The target was a methyltransferase FkbM domain-containing protein from Actinomycetes.

Target sequence: MTRIREKLGHTLALAQSIGLSAALNLVGRRALGISRPVTVRCGPHRLTVRPADSDPFVLAQIFTEQEYDAHPFWSDRLNALAARVVAAGGVPVIIDAGANVGYSALYLADRFPDARILAVEPDAACVAMIERNCEANPRITPVHAALWSHGNGVNLQVDGEGSWANRVTDAGDTPSVTLEALLRQIPDAVPFVLKLDIEGAESQVCQSSSDAVASFACIMIEPHDWMLPGSGGLAPLYDAVAGKKMDTLIRDETLMLFDCAMTEDLAPTAASAR

Starting minibinder: MEKKFKFGDKEYTLEELLEYAKEKLPNVDPEKLEDFLETMLEVGVAQNGEVDDEFVKAFYKNIEEFKKEL

A model of the two together, with the target as the first chain:
Amino acid sequence: MTRIREKLGHTLALAQSIGLSAALNLVGRRALGISRPVTVRCGPHRLTVRPADSDPFVLAQIFTEQEYDAHPFWSDRLNALAARVVAAGGVPVIIDAGANVGYSALYLADRFPDARILAVEPDAACVAMIERNCEANPRITPVHAALWSHGNGVNLQVDGEGSWANRVTDAGDTPSVTLEALLRQIPDAVPFVLKLDIEGAESQVCQSSSDAVASFACIMIEPHDWMLPGSGGLAPLYDAVAGKKMDTLIRDETLMLFDCAMTEDLAPTAASAR
Amino acid sequence: MEKKFKFGDKEYTLEELLEYAKEKLPNVDPEKLEDFLETMLEVGVAQNGEVDDEFVKAFYKNIEEFKKEL
């Protein structure tokens, strides 16, 4: 009963984004052991989906549950900020760390049309999927690396289902990159949105790159403190942004921080809200 | 009493759809086919209140696609 209820819920969530026929197709492929990737239409996107991996669940999480929806109030202000950055000759940059198969990068590109996106992912198979899924969008650049405190490489441990179970440990053959190095890849980069879903590496990145982290107008982070209770894993984030007035929104498992300076830049005119 | 599902002028039972799937996909574990079909039927009922022509069309289309893959 619980198994059927969970399958029903997942299938209905998929159907909301890709339609009933495609949802049944994906669920059927997974159930029958058909692992060959399939292409589905999700809004304006043609997504390649690996039925036997985490891809269908990530699709529903991103496009149906809208895990990265910043709420209209903040989305409007972020877009107004991005427009001002462009008008000043800068490039609003989104760092999508833990980009998985690229669905979050596509979602963020839809929501922030003025931004460049660096889709950072340490798993080579997932990077290949980012390349395939994001091929048509020149604003999205895949980066095969783990976001980390240094660029000398790290070890990845894959503990089970899908890419979200990946863990980063120090010293290894997987490429690594610092937040500062990512921003330097884009001329005239202005830190815009930082998404951190990197399986426990959040603490290291926030500690080692605290000034860069604090420079983003919006930080979206999935806390992993449950993996090691008592560690204070988000303490470096709180320290990094301590001098800033930030609003907090919780959406599913994601903590979102918004720089309230965005409310101070808006003129009191009706036209600015459109 | 067995649930029946309409498509055009015809009615289908779960067993009839399962037998069709078994015939078309003879190398697949019958238990997996039954689990899949039960999930599909529950989704169709939940989404439309009743399994309709779109569901049955999707079922047959999917079985043909799966046959090509298996």

All structures and binding outcomes described here were computed, not measured.

## Mutant 1: Q47→L/L70→Y

In the presence of Q47→L/L70→Y, predicted binding appeared diminished relative to the starting design. In binder helix 2, Q47 had only grazed target L12, A15 and L20, whereas leucine packed against L12 and L20. At the binder's C-terminus, tyrosine kept the contact with target I34 and hydrogen-bonded to the backbone of target L32. Binder E69 stopped packing against target R29, but the contacts did not clearly explain the decline.

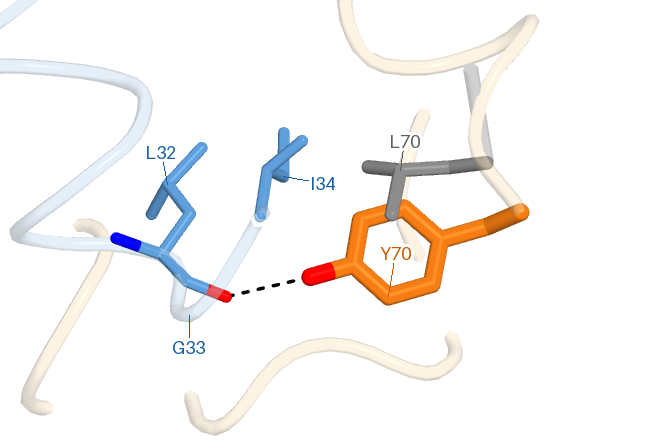
L70→Y near target L32, G33 and I34, with the old side chain gray, the new one orange and target residues blue. Dashes in these pictures mark polar contacts in a single prediction; some don't hold up in repeat predictions, and the text doesn't count them.

## Mutant 2: E42→F/L70→H

Modelled binding under E42→F/L70→H was severely impaired. Binder E42, in helix 2, had brushed target I4 and L8, and binder L70 had rested on target I34. The mutant could not be placed reliably on the target, so neither replacement could be singled out.

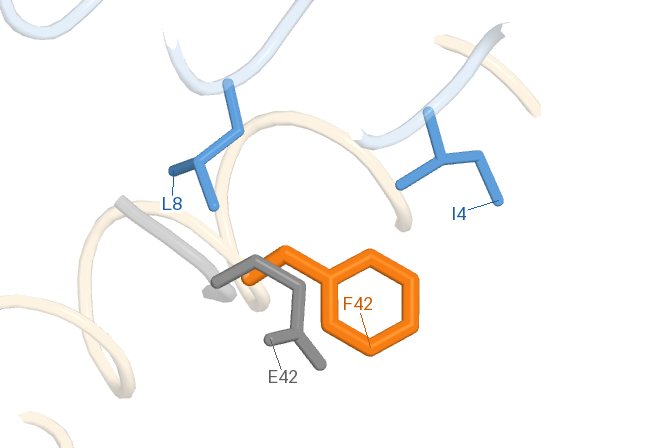
E42→F with target I4 and L8.

## Mutant 3: F66→V/L70→V

In the F66→V/L70→V variant, the predicted association was weaker than in the running best. Binder F66, in helix 3, had spanned target N25, G28, R29, L32 and I34; valine reached only L32. Binder V70 still met target I34. Packing shifted along helix 2, and binder E65 lost its salt bridge to target R29. Removal of the broad aromatic ring was the likelier cause, though it was not tested alone.

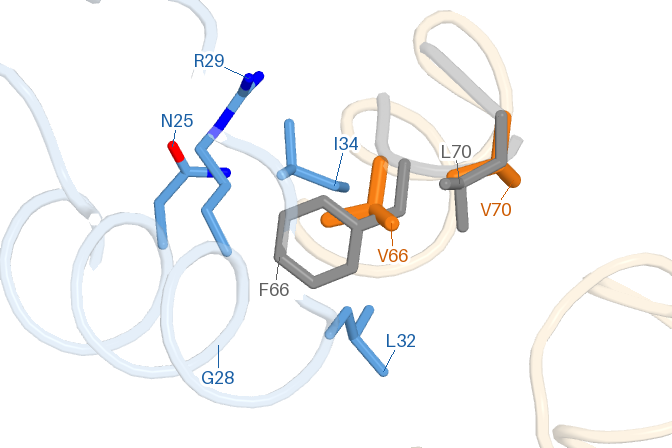
F66→V/L70→V with target N25, G28, R29, L32 and I34.

## Mutant 4: A58→F/E65→H

The A58→F/E65→H variant was predicted to be a far worse binder than the running best. In helix 3, phenylalanine packed against target S21, which alanine had only skimmed. Histidine traded E65's hydrogen bond to target N25 and salt bridge to target R29 for a hydrogen bond to R29, and binder N62 stopped packing against N25. The lost charge, the added bulk or both may have disturbed this polar patch.

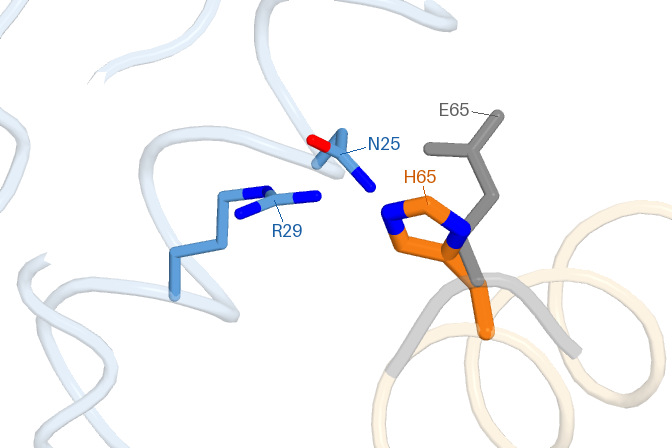
E65→H with target N25 and R29.

## Mutant 5: D35→I

With D35→I, computed binding appeared unaffected. Isoleucine in helix 2 leaned on target K7, which aspartate had hardly reached, and binder E38 gained contact with target I4. The extra packing brought no evident benefit, and the replacement was not kept.

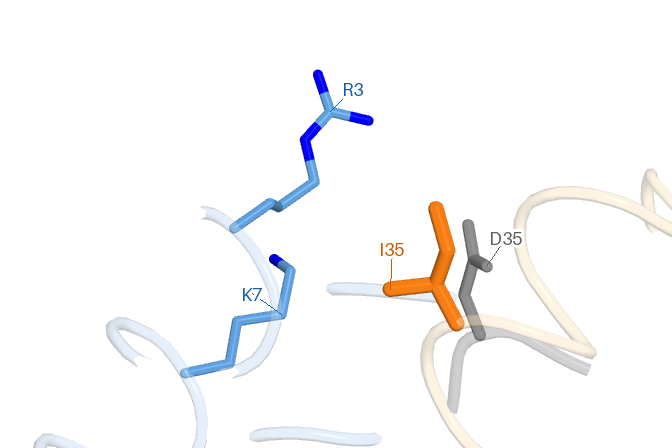
D35→I with target R3 and K7.

## Mutant 6: Q47→A/N62→K

Predicted binding under Q47→A/N62→K was impaired. Alanine gave up Q47's faint contacts. In helix 3, N62 had packed against and hydrogen-bonded to target N25, whereas lysine only grazed target S21 and N25. Binder E65 and F66 also lost hold of N25, and E65 its salt bridge to target R29, despite new packing elsewhere. A long, positive side chain near R29 plausibly upset this network, although the replacements were not separated.

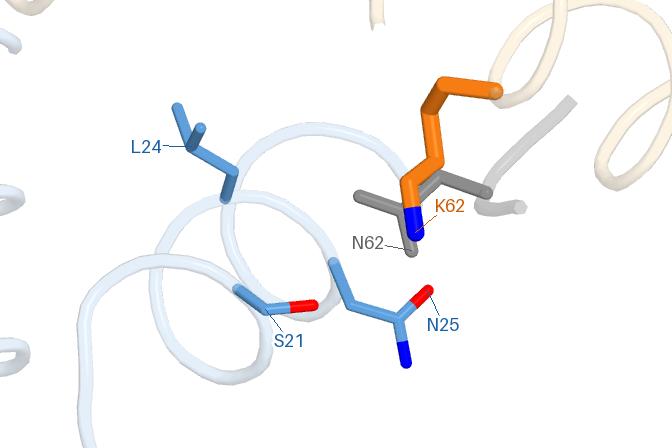
N62→K with target S21, L24 and N25.

## Mutant 7: T39→L/L70→V

In the T39→L/L70→V variant, the modelled association was stronger than in the running best, until then the starting design. In helix 2, T39 had packed only against target K7; leucine also reached target L8 and V27. Binder V70 kept the contact with target I34, and binder K32 settled against target L32. Leucine probably filled the nonpolar surface better, but its share of the gain was not isolated. Both replacements were carried forward.

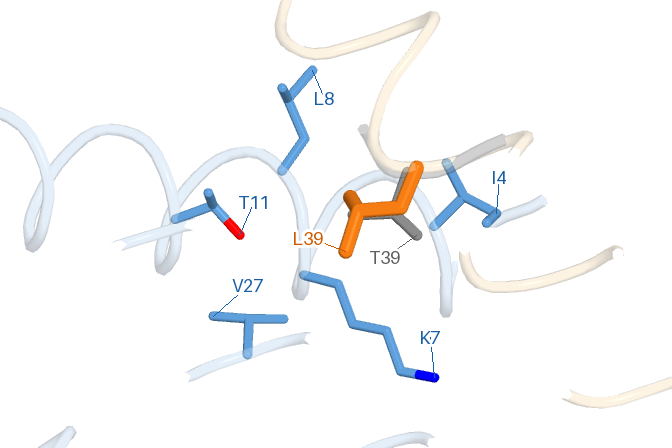
T39→L with target I4, K7, L8, T11 and V27.

## Mutant 8: Y60→F

The Y60→F variant looked, in prediction, like neither a better nor a worse binder than the running best. Neither ring at this helix 3 position made lasting contact with the target, which likely made the hydroxyl irrelevant to the interface. Tyrosine stayed.

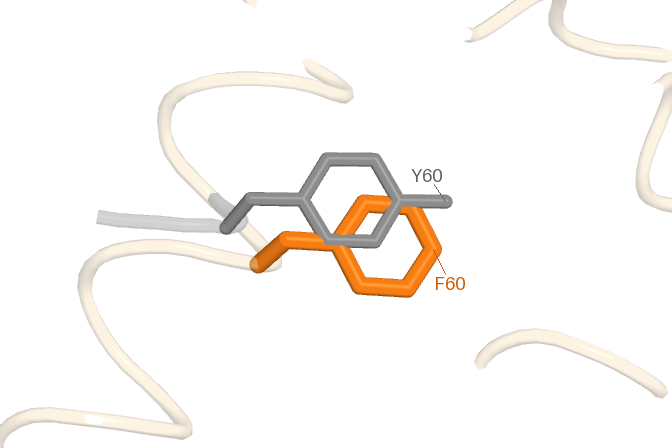
Y60→F, with no target residue near enough to draw.

## Mutant 9: K32→Y

In the presence of K32→Y, predicted binding appeared greatly diminished. Binder K32, in helix 2, had lain against target L32, but tyrosine found no stable partner. Binder L33 also lost that leucine, although binder D35 gained a salt bridge to target R3. Lysine's flexible aliphatic stem may have fitted where a rigid ring could not.

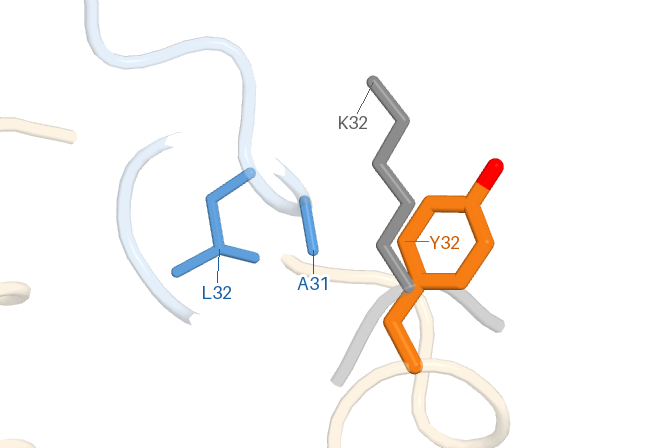
Binder K32→Y with target A31 and L32.

## Mutant 10: V43→R

Computed binding under V43→R was sharply impaired. In helix 2, valine had nestled among target L8, T11, L20 and L24; arginine retained only L20. Binder L33 lost target L32, and new packing by binder F55 and A58 did not compensate. A long, charged side chain was probably ill suited to this leucine-rich patch.

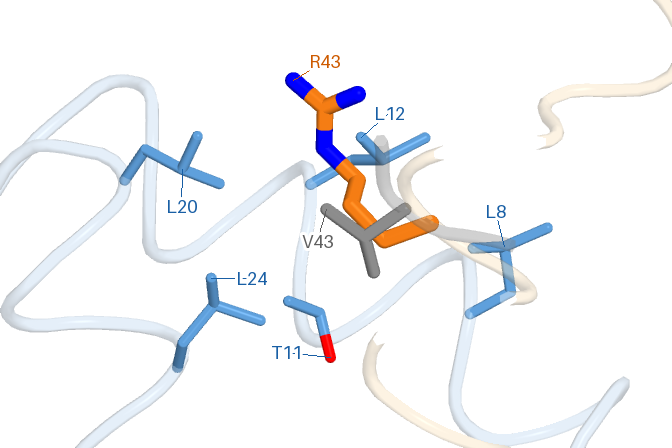
V43→R with target L8, T11, L12, L20 and L24.

## Mutant 11: E69→D

In the E69→D variant, the predicted association was stronger than in the running best. Near the end of helix 3, aspartate kept the salt bridges to target R29 and R36, while its packing moved from target R29 and I34 to R36. Binder E65 lost its bridge to R29. The shorter acid may have met the arginines in a better geometry, and it was carried forward.

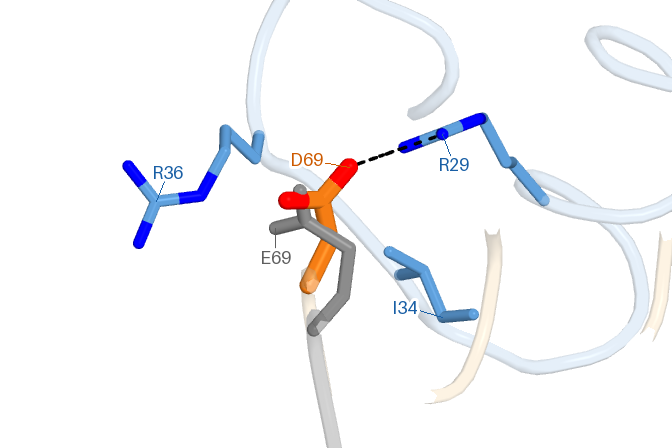
E69→D with target R29, I34 and R36.

## Mutant 12: A58→E

The A58→E variant was modelled as a better binder than the running best. Alanine had made no lasting target contact, whereas glutamate hydrogen-bonded to target S21. Pairing a carboxylate with the serine apparently outweighed the loss of contact between binder V43 and target T11. The replacement joined the running best.

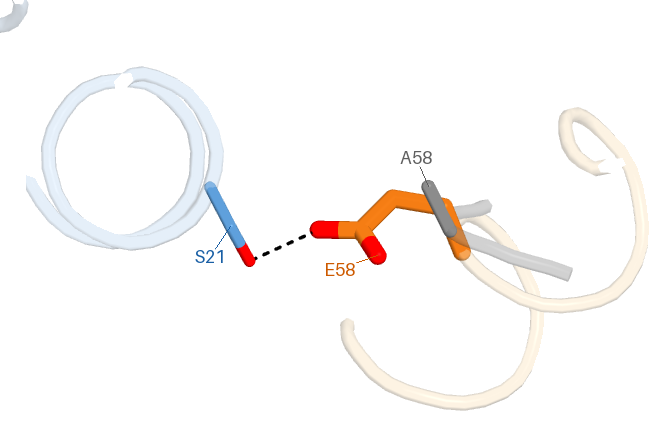
A58→E with target S21.

## Mutant 13: V43→W

With V43→W, predicted binding appeared diminished. Tryptophan kept valine's contacts with target L20 and L24 but lost target L8. Together with the arginine result, this suggested that the site favored a side chain that was compact as well as nonpolar.

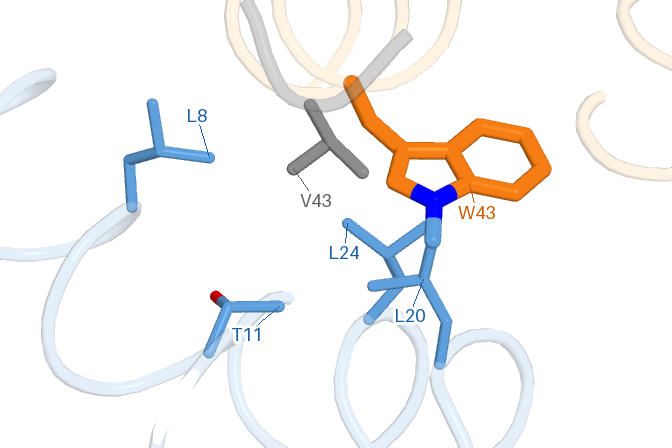
V43→W with target L8, T11, L20 and L24.

## Mutant 14: E38→D/Q47→V

Modelled binding under E38→D/Q47→V was preserved. In helix 2, either acid at position 38 only brushed target I4, and valine rested on target L20, as Q47 by then did. Binder D35 lost its salt bridge to target R3, and binder L39 its contact with target L24, without evident net cost. Neither replacement was kept.

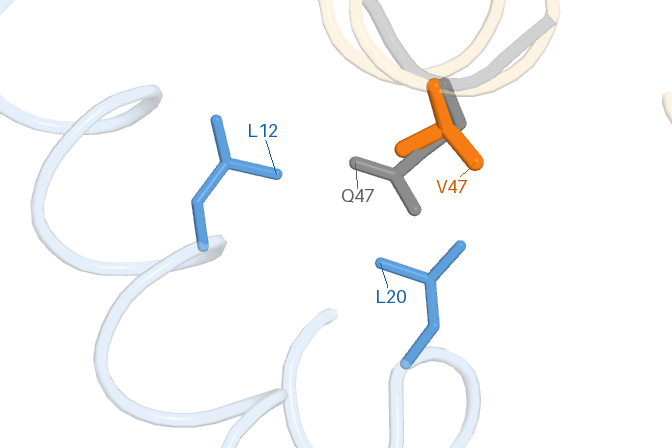
Q47→V with target L12 and L20.

## Mutant 15: F36→Y

In the F36→Y variant, the computed association was about as strong as in the running best. This helix 2 ring still lay over target G28 and added a hydrogen bond to the backbone of target L24. Gains and losses elsewhere, including loss of the bridge from binder D35 to target R3, may have balanced out. Phenylalanine stayed.

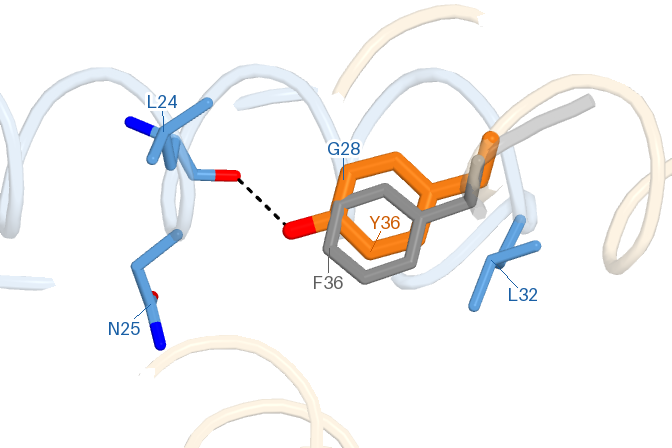
F36→Y with target L24, N25, G28 and L32.

## Mutant 16: L39→E

The L39→E variant was predicted to be a worse binder than the running best. Leucine's packing against target K7, L8, L24 and V27 gave way to a hydrogen bond with target T11. Binder V43 regained T11, while binder D35 lost its bridge to target R3. The polar contact probably could not repay the cost of placing a charge on a mostly nonpolar surface.

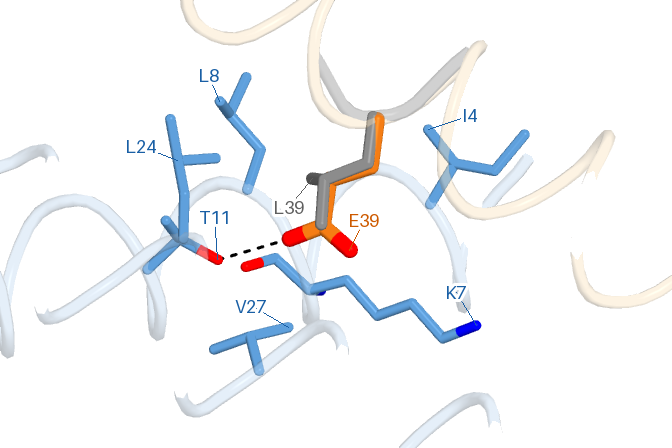
L39→E with target K7, L8, T11, L24 and V27.

## Final design

The best design was mutant 12, which carried T39→L/A58→E/E69→D/L70→V. It was predicted to bind far better than the starting design, with a confidently modelled interface.

Final sequence: MEKKFKFGDKEYTLEELLEYAKEKLPNVDPEKLEDFLELMLEVGVAQNGEVDDEFVKEFYKNIEEFKKDV

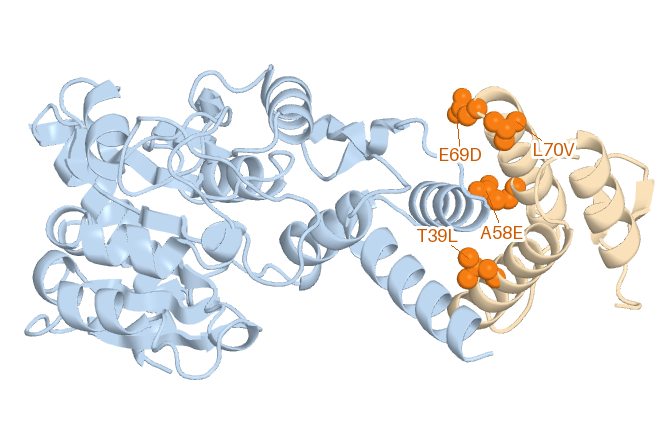
The final complex, with the target pale blue, the binder pale orange and side chains changed from the start as orange spheres.

## What the predictions favored

Along binder helix 2, the predictions favored nonpolar side chains of moderate size: leucine at 39 and valine at 43, together covering target L8, L20, L24 and V27. Phenylalanine or tyrosine served at binder position 36 over target G28, while binder V28, K32 and L33 gathered around target L32.

Along helix 3, they favored polar partners around the broad ring of binder F66: glutamate at 58 for target S21, N62 and E65 for target N25, and aspartate at 69 for target R29 and R36. Valine sufficed at binder position 70 against target I34.

They disfavored glutamate at binder position 39, arginine or tryptophan at 43, and tyrosine at 32. Shrinking binder F66 or replacing N62 or E65 also looked best avoided, though that evidence came only from paired replacements.